Engineer: The target is the transcriptional regulator MraZ from Leptospirillum: MNIFRGRYQHSLDDKGRVAIPQKFRESLDGPEKGGGSLVITVEPDECLVVYPESAWRELEEKVGALPQMNEDLKTYLRFTIGWATDVQPDRQGRILIPQPLRDFAHLERDVWFVGLLNKFEIWNGDRLAQLTGKERIQSVSSALSGLF

The starting minibinder is: SNLTPEEKKLQKFAQDLLDYATIAEILLDLQFYLPILELSDFVKKVIEEVEKSGLSIEEGEEILQEAKEKIDPIMEILNKRMKEFIEFMEKREQ

This is the structural model for those sequences.
Amino acid sequence: MNIFRGRYQHSLDDKGRVAIPQKFRESLDGPEKGGGSLVITVEPDECLVVYPESAWRELEEKVGALPQMNEDLKTYLRFTIGWATDVQPDRQGRILIPQPLRDFAHLERDVWFVGLLNKFEIWNGDRLAQLTGKERIQSVSSALSGLF
Amino acid sequence: SNLTPEEKKLQKFAQDLLDYATIAEILLDLQFYLPILELSDFVKKVIEEVEKSGLSIEEGEEILQEAKEKIDPIMEILNKRMKEFIEFMEKREQ
Repeated sequence: MNIFRGRYQHSLDDKGRVAIPQKFRESLDGPEKGGGSLVITVEPDECLVVYPESAWRELEEKVGALPQMNEDLKTYLRFTIGWATDVQPDRQGRILIPQPLRDFAHLERDVWFVGLLNKFEIWNGDRLAQLTGKERIQSVSSALSGLF
Repeated sequence: SNLTPEEKKLQKFAQDLLDYATIAEILLDLQFYLPILELSDFVKKVIEEVEKSGLSIEEGEEILQEAKEKIDPIMEILNKRMKEFIEFMEKREQ
């Protein structure tokens, strides 16, 4: 299982390329995964999320197993899955972030990678500092803690 | 004989609950929460215990309803955030 931890600041170049933190690349290149392909898409807090291909495939399998979806779920998936883009790190460990995704997340020169265990996020640094998204995460975590 | 109408309804409830938990897992993943819980696995285990026990249909339904009630607060949060994101994305694309 890939594990991404920590927060790392990196620079986006003029063409939209950014190096993946070495610690994250080490998790991608583990023997279990064989390295390589990633899926990048949008998140509600106006950041990008990056999945290893295997994690994304598991998500797609769960979606495909649903017998029906209401219209809100269909619309939500059109945005999240519909914006999903395959990317491959180059030999220098850089990924090219497509312009529409850079625009969505307001990416500028200074970007932050945030590990979320099985996936990681890419943020505009100023927006990450201003956002209360961690408060939203705690709210769901509180609801979850009573289940198990 | 085969399943009674009441047993078929319980089996349908169990399947619907599993689908419900699966949707919650999808939304948790896509809303960038950690996939800390395997809600479908939790529900599968509950269904297995109901099936293996000698419980009445009524007792089985109560147990499945209790499991659903544990998921409901999560789903309420996820649905609210899903709708907010849909509105945001629709405005952004205009």

Analyst: All structures and binding effects here are computed, with none tested experimentally.

Engineer: Binder Glu25, in helix 1, forms a salt bridge with target Lys62. Does E25D help or hurt?

Analyst: It hurts predicted binding badly, so the starting design remains the baseline. The mutant has no reliable pose. Aspartate keeps the charge but may be too short to reach the lysine.

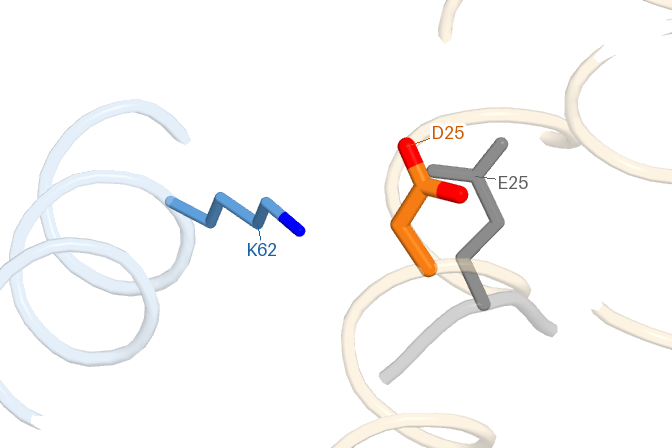
E25D beside target Lys62, with the old side chain gray, the new one orange and target residues blue. Only one of the repeated predictions is pictured each time, with dashes for its possible hydrogen bonds; some don't hold up in repeat predictions, and the text doesn't count them.

Engineer: Binder Ile23, also in helix 1, rests against target Leu66 and Leu73. Should I23Y be avoided?

Analyst: Yes, predicted binding drops. Tyrosine keeps target Leu73 and hydrogen-bonds to Asn70 but leaves Leu66, while binder Asp29 loses a hydrogen bond to target Tyr51. The larger ring may unsettle the helix.

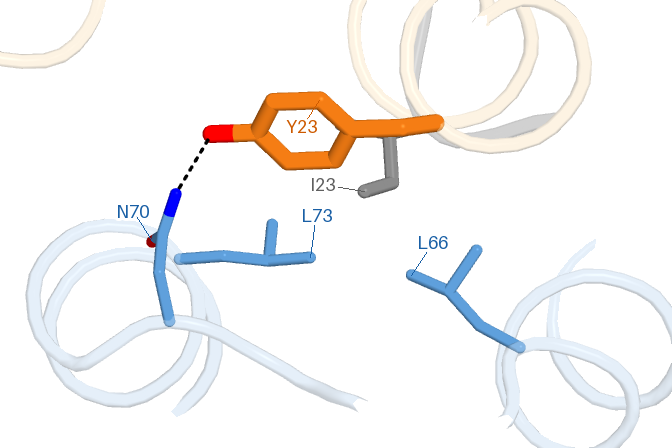
I23Y with target Leu66, Asn70 and Leu73.

Engineer: In binder helix 3, Ile71 grazes target Leu147, and Phe88 lies against target Glu46 and Phe104. I71L with F88Y would impair recognition. True?

Analyst: Not true; predicted recognition stays about level, and the baseline stands. Leu71 remains peripheral. Tyr88 adds a hydrogen bond to target Glu46, perhaps merely replacing bonds to water.

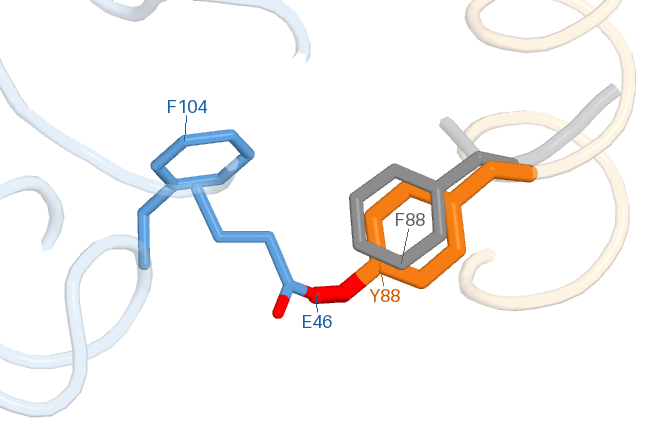
F88Y with target Glu46 and Phe104.

Engineer: Binder Arg81, in helix 3, touches target Arg136 despite their like charges. How would you characterise R81W?

Analyst: Unfavourable: predicted binding suffers. No dependable pose emerges, so contacts cannot explain why removing the apparent repulsion fails to help.

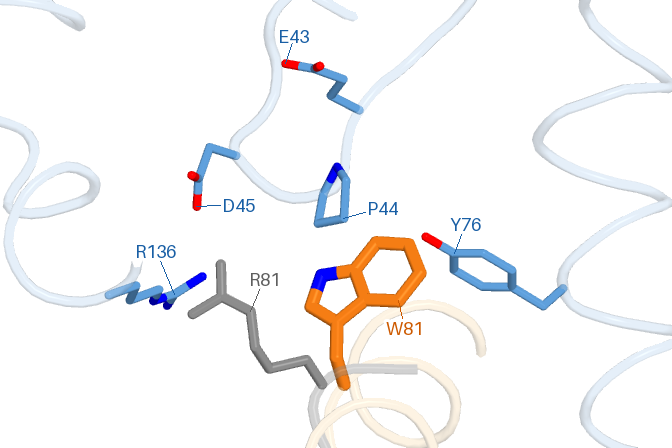
R81W laid onto the baseline pose, with target Glu43, Pro44, Asp45, Tyr76 and Arg136.

Engineer: Binder Ile26, in helix 1, nestles among target Leu59, Lys62, Val63 and Leu66. Does I26E help or hurt?

Analyst: It hurts greatly in the prediction, and the pose is uncertain. Burying a carboxylate in this largely hydrophobic patch is probably costly.

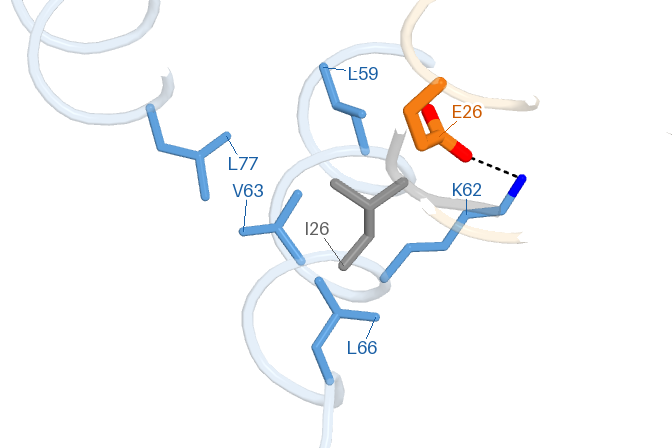
I26E with target Leu59, Lys62, Val63, Leu66 and Leu77.

Engineer: Leu34, in the binder's loop after helix 1, contacts target Leu116 and Leu117. Should L34P be avoided?

Analyst: No, it boosts predicted binding and becomes the baseline. Proline only brushes target Leu116, Asn118 and Lys119, so the benefit may come from restraining the binder's loop.

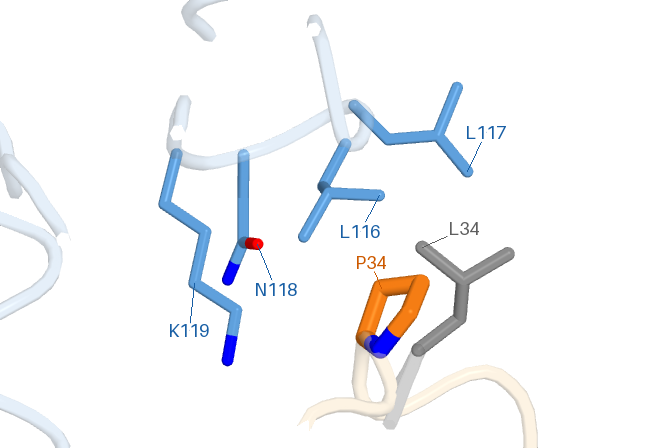
L34P with target Leu116, Leu117, Asn118 and Lys119.

Engineer: Back to binder Glu25 and its salt bridge with target Lys62: E25S would impair recognition. True?

Analyst: True, predicted recognition is severely impaired. Serine scarcely reaches the lysine, the binder shifts, and its Ile23 loses target Leu73. Together with E25D, this suggests that both length and charge matter.

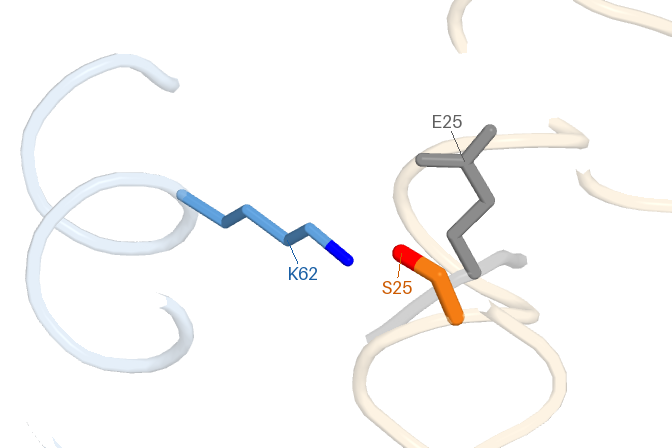
E25S with target Lys62.

Engineer: Binder Asp19, in helix 1, touches target Pro67, and binder Arg92, in helix 3, touches target Phe104. What is the effect of D19N with R92Y?

Analyst: Favourable: predicted binding improves, and both enter the baseline. Asn19 keeps the same contact, while Tyr92 lies against target Trp83 and Phe104 and hydrogen-bonds to the latter's backbone. Aromatic packing plausibly contributes, but neither replacement is tested alone.

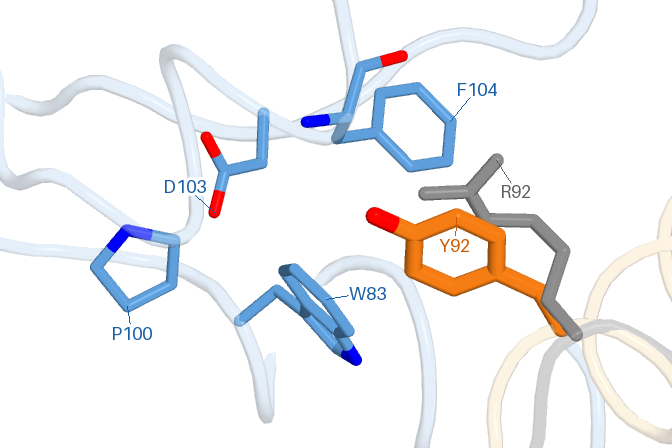
R92Y with target Trp83, Pro100, Asp103 and Phe104.

Engineer: Binder Leu30, in helix 1, meets target Leu59 and Tyr76, while binder Arg81 now forms a salt bridge with target Asp45. Does L30D with R81T help or hurt?

Analyst: It hurts predicted binding sharply. Asp30 hydrogen-bonds to target Asn118 instead, Thr81 has no lasting contact, and binder Glu25 loses its salt bridge. Lost hydrophobic packing and lost charge pairing could both contribute.

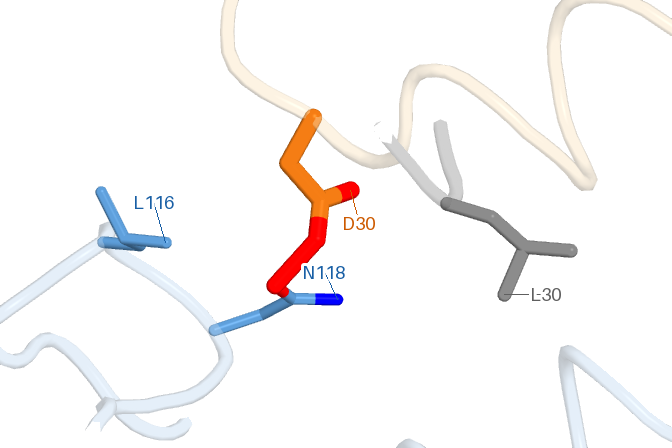
L30D with target Leu116 and Asn118, the old binder laid onto the new pose.

Engineer: Binder Leu27, in helix 1, leans on target Tyr76. Tyr33, in the binder's loop, skims target Leu116, Leu117, Lys119 and Ser141. Should L27D with Y33D be avoided?

Analyst: Yes, predicted binding drops steeply. Asp27 only grazes target Leu73, and Asp33 target Leu116 and Ile137. Charges probably suit these nonpolar surroundings poorly, though the two effects cannot be separated.

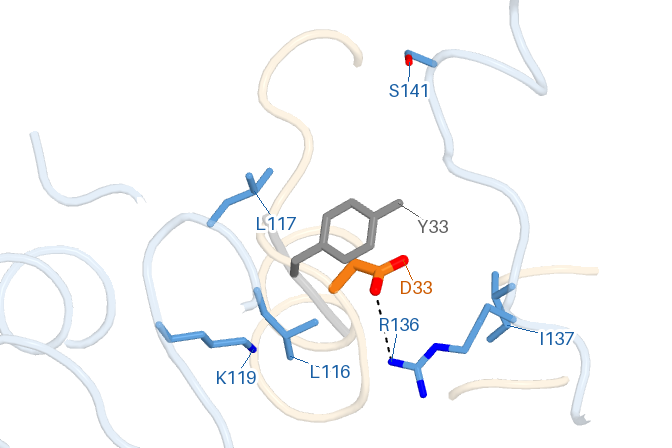
Y33D with target Leu116, Leu117, Lys119, Arg136, Ile137 and Ser141.

Engineer: L27V alone, at that same contact with target Tyr76, would impair recognition. True?

Analyst: True, as modelled. Valine hardly reaches target Leu73 or Tyr76, and binder Arg81 loses its salt bridge. Being hydrophobic seems insufficient without leucine's reach, and valine also suits helices less well.

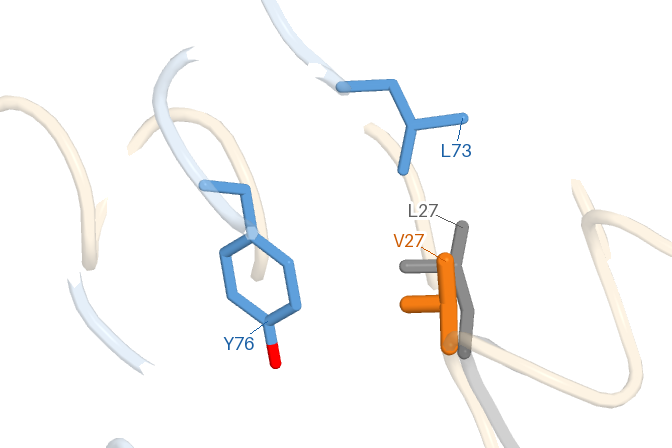
L27V with target Leu73 and Tyr76.

Engineer: Binder Ile86, in helix 3, sits against target Asp72, Thr75 and Tyr76. How would you characterise I86Y?

Analyst: Very unfavourable: predicted binding suffers heavily. Tyrosine keeps those partners, adds target Phe79 and hydrogen-bonds to Asp72, although binder Phe32 loses a backbone hydrogen bond to target Lys119. The local contacts don't explain the drop; the ring may be too bulky.

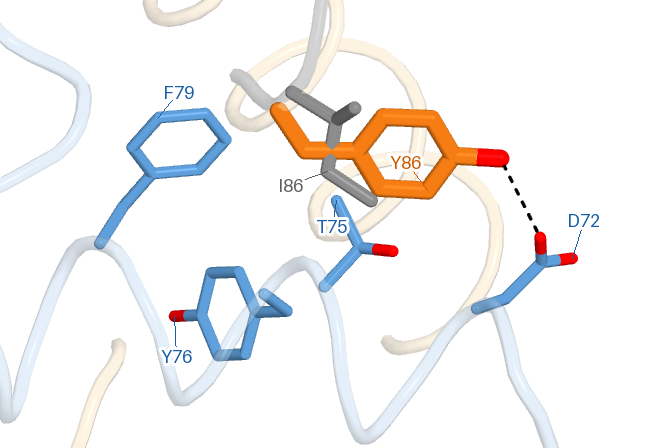
I86Y with target Asp72, Thr75, Tyr76 and Phe79.

Engineer: Binder Leu30 contacts target Leu59 and Tyr76, and binder Pro34 now rests on target Asn118. Does L30F with P34A help or hurt?

Analyst: It hurts predicted binding. The binder shifts, with Phe30 moving to target Leu116 and Ala34 making no stable contact. Extra bulk, a looser loop or both may be responsible.

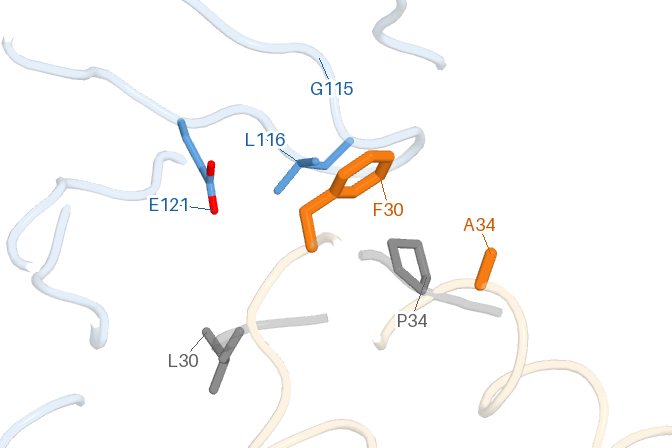
L30F and P34A with target Gly115, Leu116 and Glu121, the old binder laid onto the new pose.

Engineer: Phe32, in the binder's loop, touches target Arg136 and Val140 and has that backbone hydrogen bond to Lys119. Should F32G be avoided?

Analyst: No, it boosts predicted binding and joins the baseline. Glycine only brushes the target, but binder Tyr33 takes over the Lys119 bond and Val140 contact, and binder Pro34 settles against target Leu116. Glycine's backbone freedom may let the loop seat better.

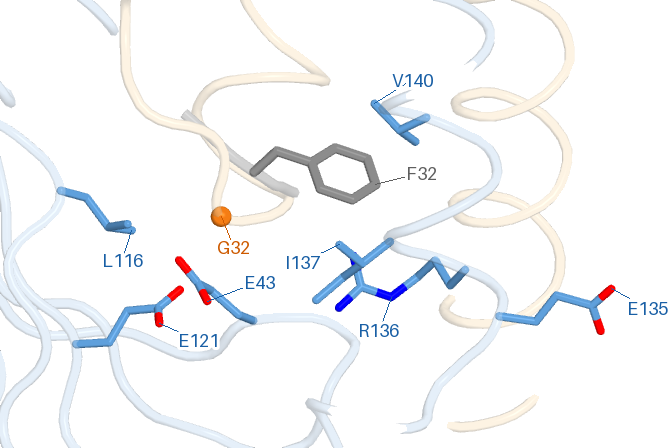
F32G with nearby target residues including Glu43, Leu116, Glu121, Arg136 and Val140.

Engineer: Binder Asp29, in helix 1, hydrogen-bonds to target Tyr51 and Lys119, forms a salt bridge with that lysine and touches Leu59. D29S would impair recognition. True?

Analyst: Not true; predicted recognition holds roughly steady, and the baseline keeps aspartate. Serine hydrogen-bonds to both partners through backbone and side chain, which may offset the lost salt bridge.

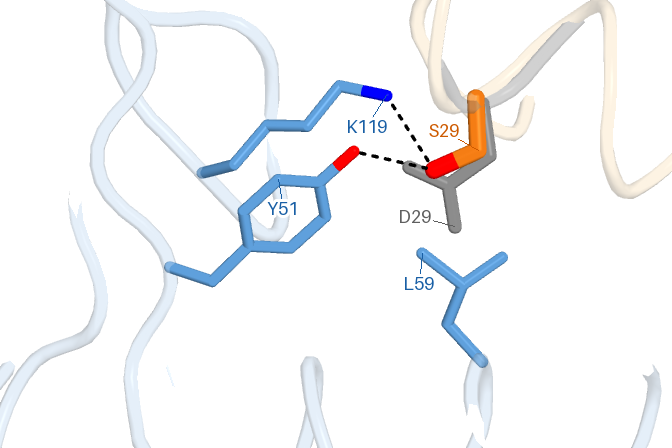
D29S with target Tyr51, Leu59 and Lys119.

Engineer: In binder helix 3, Met82 contacts target Asp72, Leu73 and Tyr76, and Met89 contacts target Phe79, Trp83 and Phe104. What is the effect of M82Y with M89R?

Analyst: Strongly unfavourable for predicted binding. Tyr82 hydrogen-bonds to the backbone of target Asp72 and trades Leu73 for Thr75, while Arg89 retains only target Phe79. Flexible, nonpolar methionine probably fits these sites better, but either replacement could dominate.

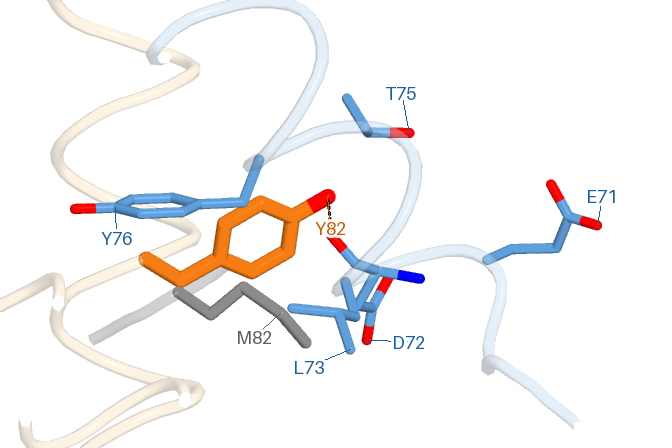
M82Y with target Glu71, Asp72, Leu73, Thr75 and Tyr76.

Engineer: Binder Met82 and Ile86 share target Asp72 and Tyr76, and touch Leu73 and Thr75 respectively. Does M82V with I86L help or hurt?

Analyst: It hurts predicted binding. Val82 loses target Leu73, while Leu86 adds target Phe79. Both mutants at position 82 give up Leu73, hinting that this contact matters, though neither isolates it.

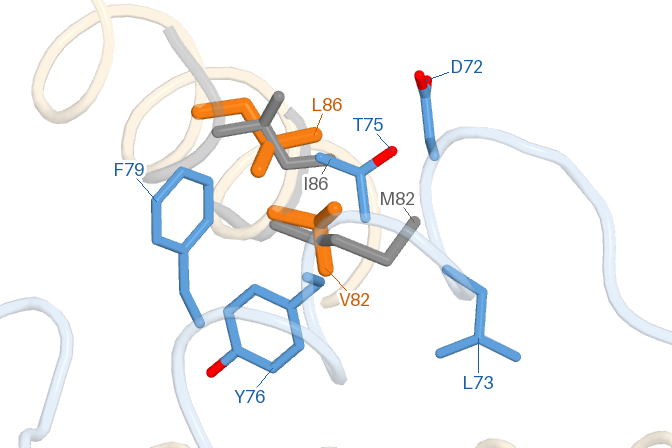
M82V and I86L with target Asp72, Leu73, Thr75, Tyr76 and Phe79.

Engineer: Which design ranks best overall?

Analyst: The one carrying D19N, F32G, L34P and R92Y, predicted to bind far better than the start: SNLTPEEKKLQKFAQDLLNYATIAEILLDLQGYPPILELSDFVKKVIEEVEKSGLSIEEGEEILQEAKEKIDPIMEILNKRMKEFIEFMEKYEQ

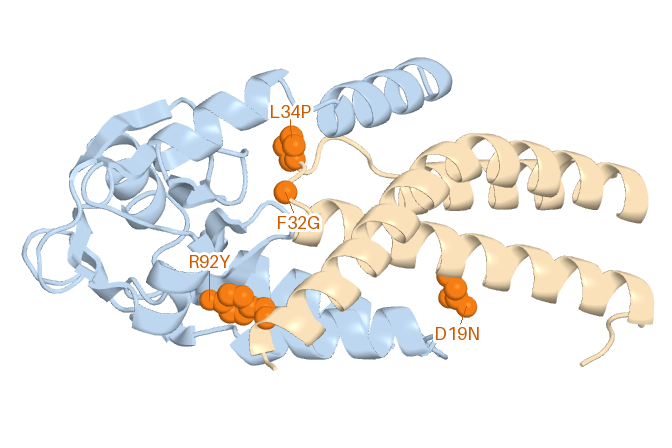
The final complex, with the target pale blue, the binder pale orange and side chains that differ from the start as orange spheres.

Engineer: What does this target want from a binder?

Analyst: In binder helix 1, the predictions favour aliphatic Ile23, Ile26, Leu27 and Leu30 against the target's Leu59, Leu66, Leu73 and Tyr76, with Glu25 reaching target Lys62. Position 29 accepts aspartate or serine for hydrogen bonding. In the loop, they favour Gly32 and Pro34 flanking Tyr33.

In helix 3, they favour keeping Arg81 near target Asp45, nonpolar Met82 and Ile86 against target Tyr76, and Met89 and Tyr92 against target Trp83 and Phe104. Position 88 accepts phenylalanine or tyrosine. The evidence for positions 30, 33, 82, 88, 89 and 92 comes only from paired replacements.

They disfavour charges on the hydrophobic face, shorter side chains at 25 or 27, and bulky rings at 23, 81 or 86, even where a ring adds a hydrogen bond.